Side-chain replacements in a minibinder against human B9 domain-containing protein 2

Target, the C2 B9-type domain of the protein: AEVHVIGQIIGASGFSESSLFCKWGIHTGAAWKLLSGVREGQTQVDTPQIGDMAYWSHPIDLHFATKGLQGWPRLHFQVWSQDSFGRCQLAGYGFCHVPSSPGTHQLACPTWRPLGS

Starting minibinder, 83 residues: MNPPDPNAPEVKFDIELYVKASDELLKMMAEHKAEKIGEEEGVDLEFVYEEYGKIPYYRYRSDKLIVDIWFEDGEMDVEIRPA

All structures and binding effects described here are predicted by computation, and none is measured.

The site consists mostly of β-strands. The binder's first strand lies between two target segments, making backbone hydrogen bonds with H4 to S13 on one side and G103 to C109 on the other. Binder F13, I15 and L17 reach hydrophobic target side chains, while the binder's first helix covers target A1, V3, L69, W72 and P102. Each mutant is made from the working design, the best so far, and compared with it.

Mutant 1. M29I is assessed for binding to the target, and is predicted to bind more strongly than the starting design. In the first helix, methionine rests against target L69 and W72. Isoleucine keeps both and adds target S100, while binder V19 gains target H105 and binder F71 gains target S101. The stiffer, branched side chain may seat the helix better on this hydrophobic patch. The mutant becomes the working design.

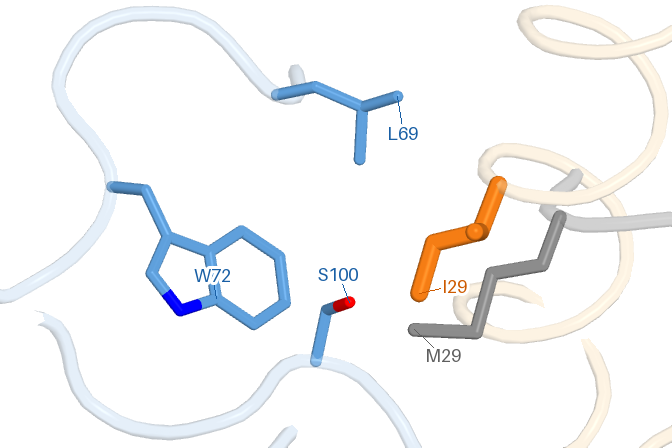
M29I, with the old side chain in gray, the new one in orange, and target L69, W72 and S100 in blue. Only one of the repeated predictions is pictured each time, with dashes for its possible hydrogen bonds; a bond that most other predictions lack is treated as absent in the text.

Mutant 2. V11R+G74S seems to enhance predicted affinity. Both positions lie in loops. R11 keeps valine's contacts with target G14 and F15 and adds hydrogen bonds to target T111 and the backbones of A91 and W112, although it sits near the like charge of target R113. Where G74 only grazes the target, S74 lies against target G103 and hydrogen-bonds to the T104 backbone. Either replacement could help by satisfying exposed polar groups, and both are carried forward.

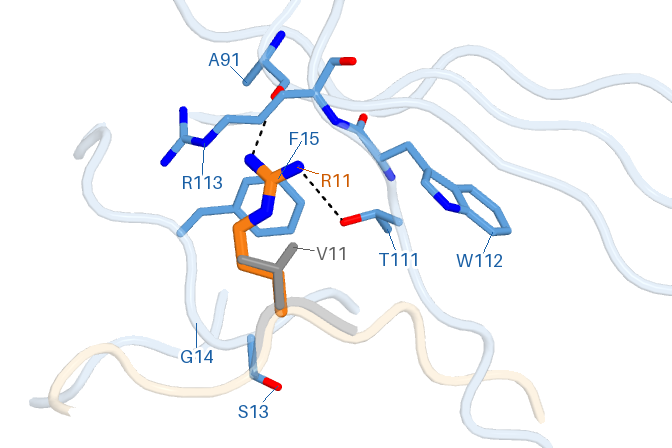
V11R beside target G14, F15, A91, T111, W112 and R113.

Mutant 3. Computed binding strength for S74G+E75F seems lower than for the working design. Glycine gives up serine's contacts with target G103 and T104 for a backbone hydrogen bond with P102. At position 75, in the binder's fifth strand, phenylalanine makes little more contact than glutamate, so the ring probably offers little compensation. The result is consistent with a useful serine, though the two effects are not separated. Neither replacement is kept.

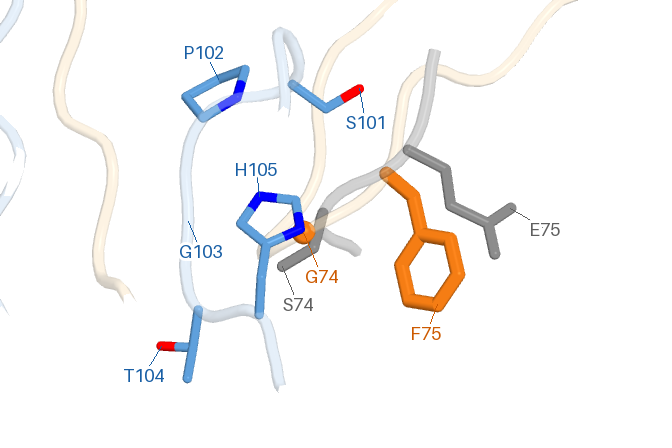
S74G+E75F alongside target S101 to H105.

Mutant 4. The I15L+K20M+L25I mutant probably binds about as well as the working design, as modelled. In the first strand, L15 trades target L75 for C96 and L107, and M20 adds packing against target H4, both with their backbone pairing intact. In the helix, I25 meets the same target A1, V3 and W72 as leucine. A few contacts disappear elsewhere along the strand, so gains and losses may cancel. The working design is unchanged.

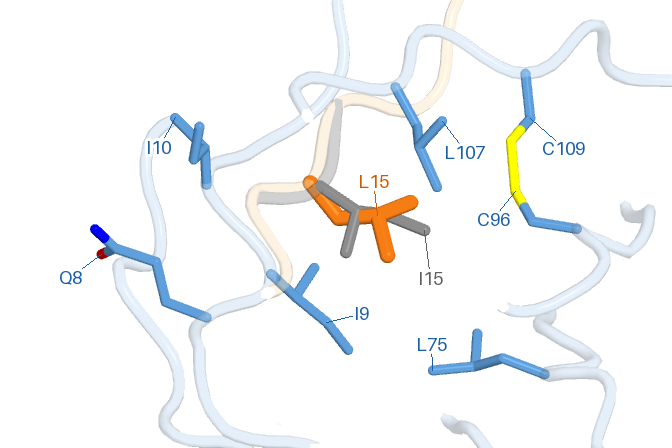
I15L among target I9, L75, C96, L107 and C109.

Mutant 5. When A21G+S74K+E75K is assessed, its predicted binding is far weaker than that of the working design. Glycine at the end of the first strand loses alanine's faint contacts with target V3 and P102. K74 still hydrogen-bonds to target T104 and adds a bond to S101, but no longer rests on G103, while K75 stays peripheral. Binder V19 also loses target P102 and H105. A more flexible strand or a poor fit of the long lysines could be responsible, but the contacts do not single out a cause. The mutant is dropped.

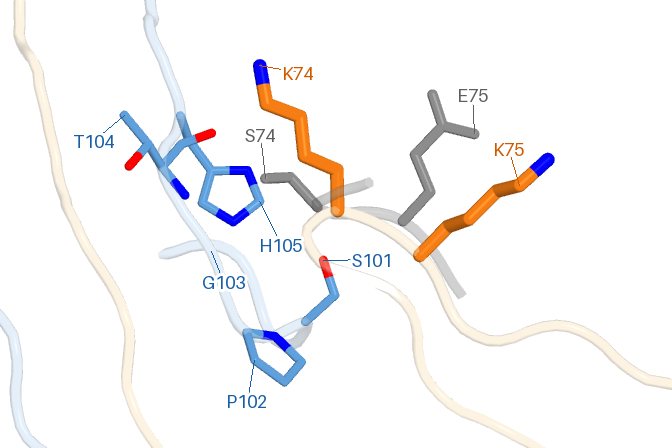
S74K+E75K with target S101, P102, G103, T104 and H105.

Mutant 6. L17T seems to leave predicted affinity intact. This first-strand position loses leucine's hydrophobic contacts with target V5 and I60. Threonine instead touches target P99 and H105 and hydrogen-bonds to the I6 backbone, while the main-chain pairing with H105 holds. Threonine suits β-strands, and its hydroxyl may make up for the lost packing. The working design retains leucine.

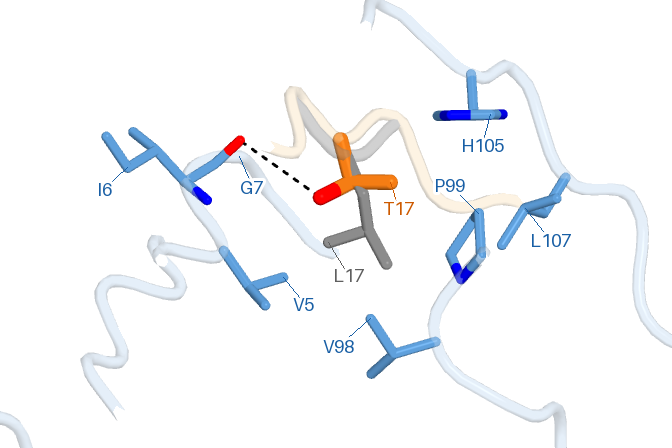
L17T amid target V5, I6, V98, P99 and H105.

Mutant 7. Modelled binding strength for A8F+A21M seems higher than for the working design. Loop position 8 has no lasting target contact with either side chain. At the end of the first strand, where alanine hardly reaches the target, methionine extends to target W72, S100, S101 and P102. Binder V19 gains target P99, while binder I29 loses target S100 and binder L17 loses target I60. Filling the space beside W72 is the likelier explanation, although A21M is not tested alone. Both replacements are carried forward.

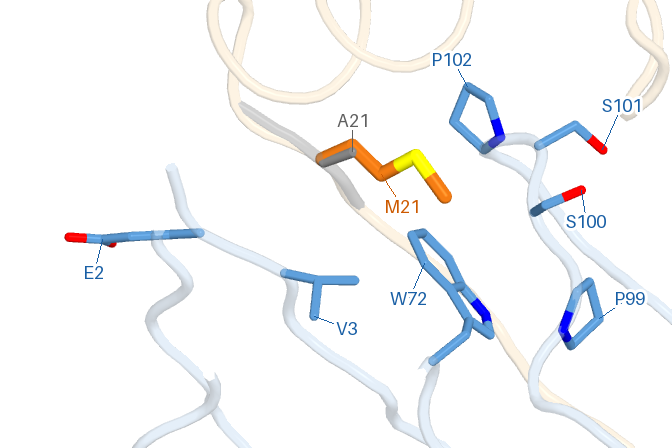
A21M near target E2, V3, W72 and P99 to P102.

Mutant 8. The P6V+E10L mutant and the working design are expected to bind about equally. Both positions are in the binder's N-terminal loop. Neither proline nor valine at position 6 settles on the target, and L10 only brushes target S13 and G14, as glutamate does. Added hydrophobic surface presumably earns little when it has nothing to bury against. Neither replacement is adopted.

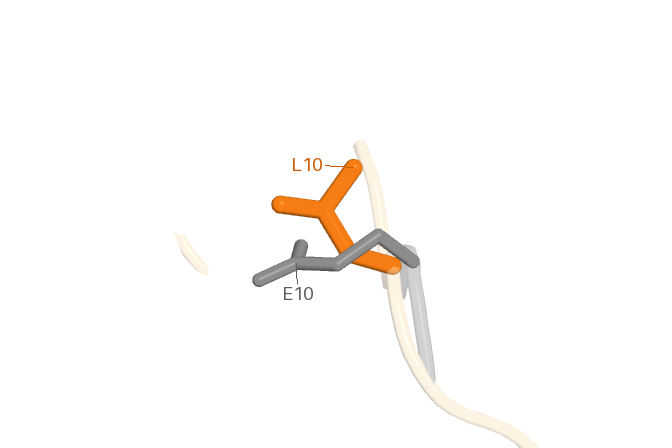
E10L, with no target residue close enough to be drawn.

Mutant 9. Assessed against the target, M1Q+K12G+D14Y is predicted to bind slightly more strongly than the working design. Terminal position 1 has no stable contact before or after, and first-strand G12 preserves lysine's backbone bond with target S13. Whereas D14 packs only against target M53, tyrosine also covers target I10, A12, S13 and A108 and hydrogen-bonds to S13, with strand pairing unchanged. A broad ring with a polar tip plausibly suits this mixed surface, though its share of the small gain is unknown. All three replacements enter the working design.

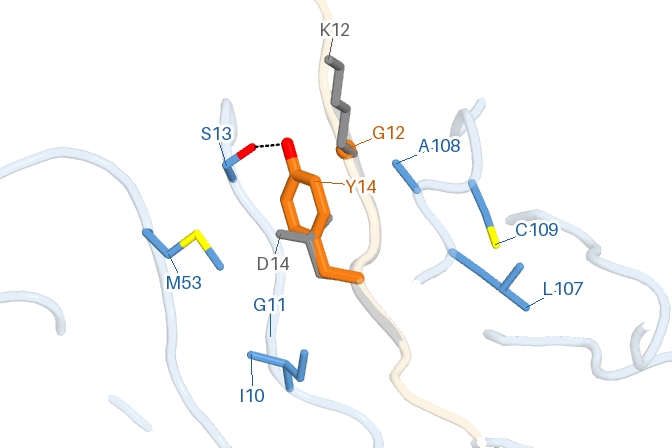
K12G+D14Y with target I10, G11, S13, M53 and A108.

Mutant 10. E16L seems to leave computed affinity about where it is. In the middle of the first strand, glutamate hydrogen-bonds to target Q8 and Q106. Leucine loses those side-chain bonds but lies against Q106, and keeps the contact with target I10 and the backbone bond to Q8. Nonpolar packing can apparently stand in for the polar bonds here. The working design keeps glutamate.

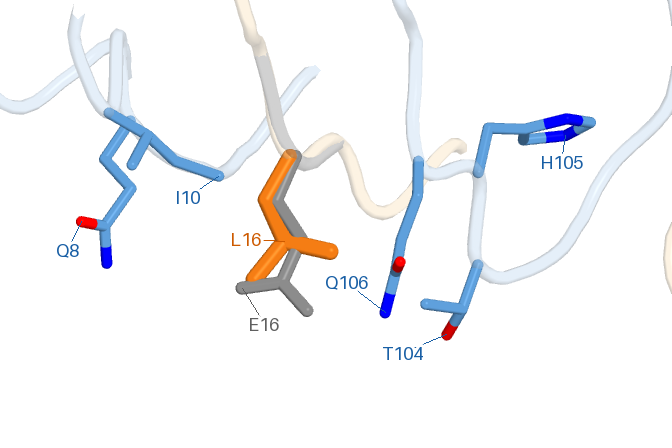
E16L beside target Q8, I10 and Q106.

Mutant 11. Predicted binding strength for R11I seems level with the working design. This loop position loses its hydrogen bond to the target A91 backbone, but also sheds a positive charge close to target R113. Isoleucine still contacts target G14, F15 and R113 and adds T111 and W112. More packing and less repulsion may balance the lost bond, which suggests that arginine is not essential. The replacement is not adopted.

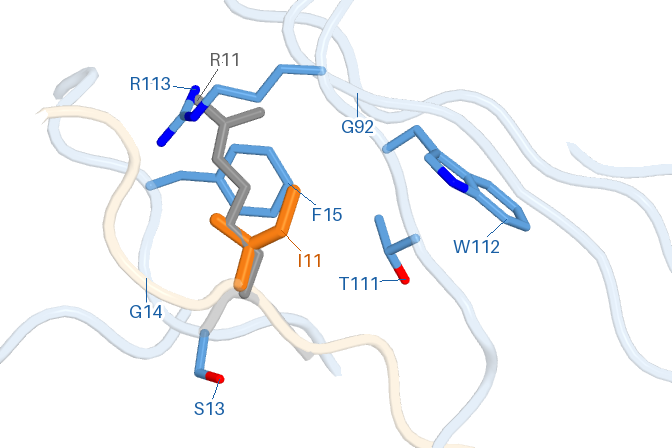
R11I next to target G14, F15, T111, W112 and R113.

Mutant 12. The F13M+M28I mutant probably binds slightly worse, according to the prediction. First-strand F13 occupies a pocket formed by target I9, C22, W56, F77 and V79, and methionine fails to reach I9 and V79. In the helix, I28 keeps methionine's contact with target L69 but loses G68. An aromatic ring may fill the pocket better than a slender chain, although either replacement could account for the small decline. Both are discarded.

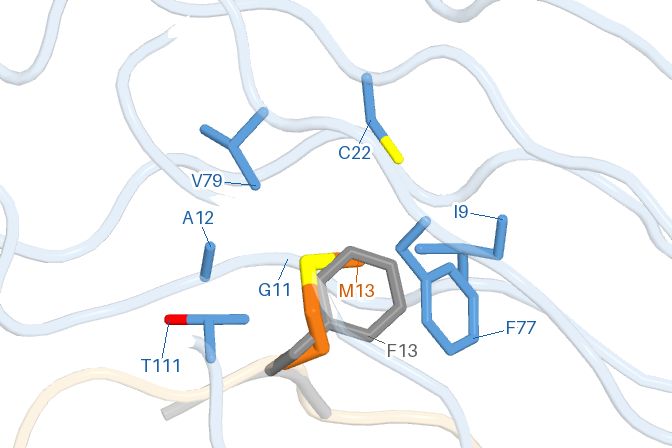
F13M among target I9, C22, F77 and V79.

Mutant 13. L26W+S74L is assessed for binding, and is predicted to bind far less strongly than the working design. In the helix, tryptophan touches only target P102, as leucine does, so its bulk finds no new partner. L74 also lies on P102, giving up serine's packing against target G103 and its hydrogen bonds with S101 and T104. Binder V19 loses target P99 and H105. Crowding around this target loop, lost polar bonds, or both may explain the drop. The working design stands.

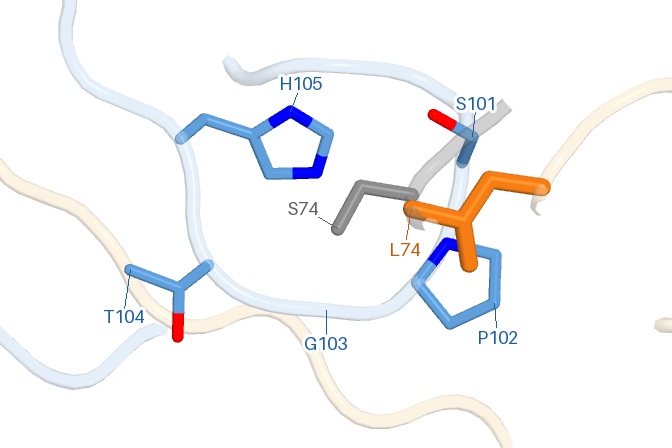
S74L beside target S101 to H105.

Mutant 14. G12I+S22H seems to diminish predicted affinity. First-strand I12 retains the backbone bond with target S13 and adds contact with A108. H22, in the loop before the helix, keeps serine's bonds to target E2 and also touches A1. These local contacts do not explain the decline. Elsewhere, binder R11 loses its bond to target A91 and binder V19 loses target P99 and P102, so the larger side chains may shift the strand. Neither replacement is kept.

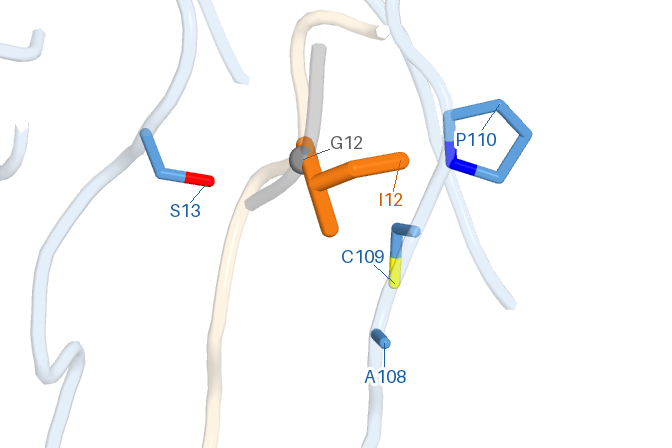
G12I with target S13, A108, C109 and P110.

The best design overall is mutant 9, which carries M1Q+A8F+V11R+K12G+D14Y+A21M+M29I+G74S relative to the start. It is predicted to bind far better than the starting design, and its interface is modelled with confidence.

Final sequence: QNPPDPNFPERGFYIELYVKMSDELLKMIAEHKAEKIGEEEGVDLEFVYEEYGKIPYYRYRSDKLIVDIWFEDSEMDVEIRPA

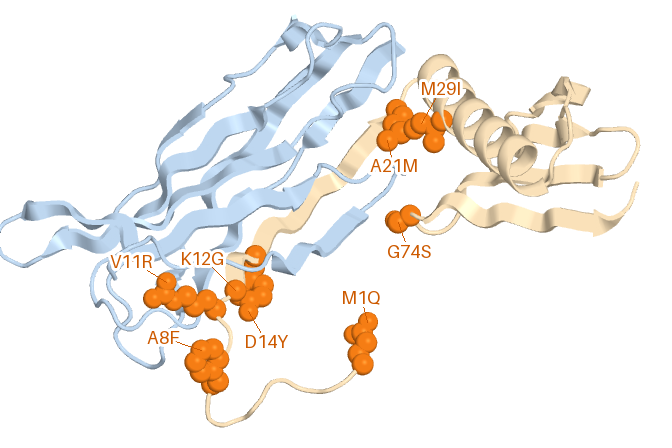
The whole final complex, with the target in pale blue, the binder in pale orange and side chains that differ from the start as orange spheres.

For this target, the predictions favor a binder whose residues 12 to 22 pair with the target through backbone hydrogen bonds. Along that stretch, the best design places aromatic F13 in the pocket by target W56 and F77, aliphatic side chains at 15 and 19, tyrosine at 14 across target I10 and M53, and a long hydrophobic side chain at 21 between target W72 and P102. Beyond the strand, the predictions favor isoleucine at 29 against target L69 and W72, and a small hydrogen-bonding serine at 74 beside target G103 and T104. Only the gain at 29 is isolated, so the other preferences are inferred from contacts and combined replacements.

Binder positions 11, 16 and 17 each accept both a polar and a hydrophobic option, and the hydrophobic replacements at 6 and 10 bring no predicted gain. The changes to avoid cluster around the target loop from P99 to G103. Both of the largest predicted losses put a bulky residue at binder position 74, together with glycine at 21 or tryptophan at 26, and both strip contacts from binder V19. Enlarging binder positions 12 and 22 together is also disfavored.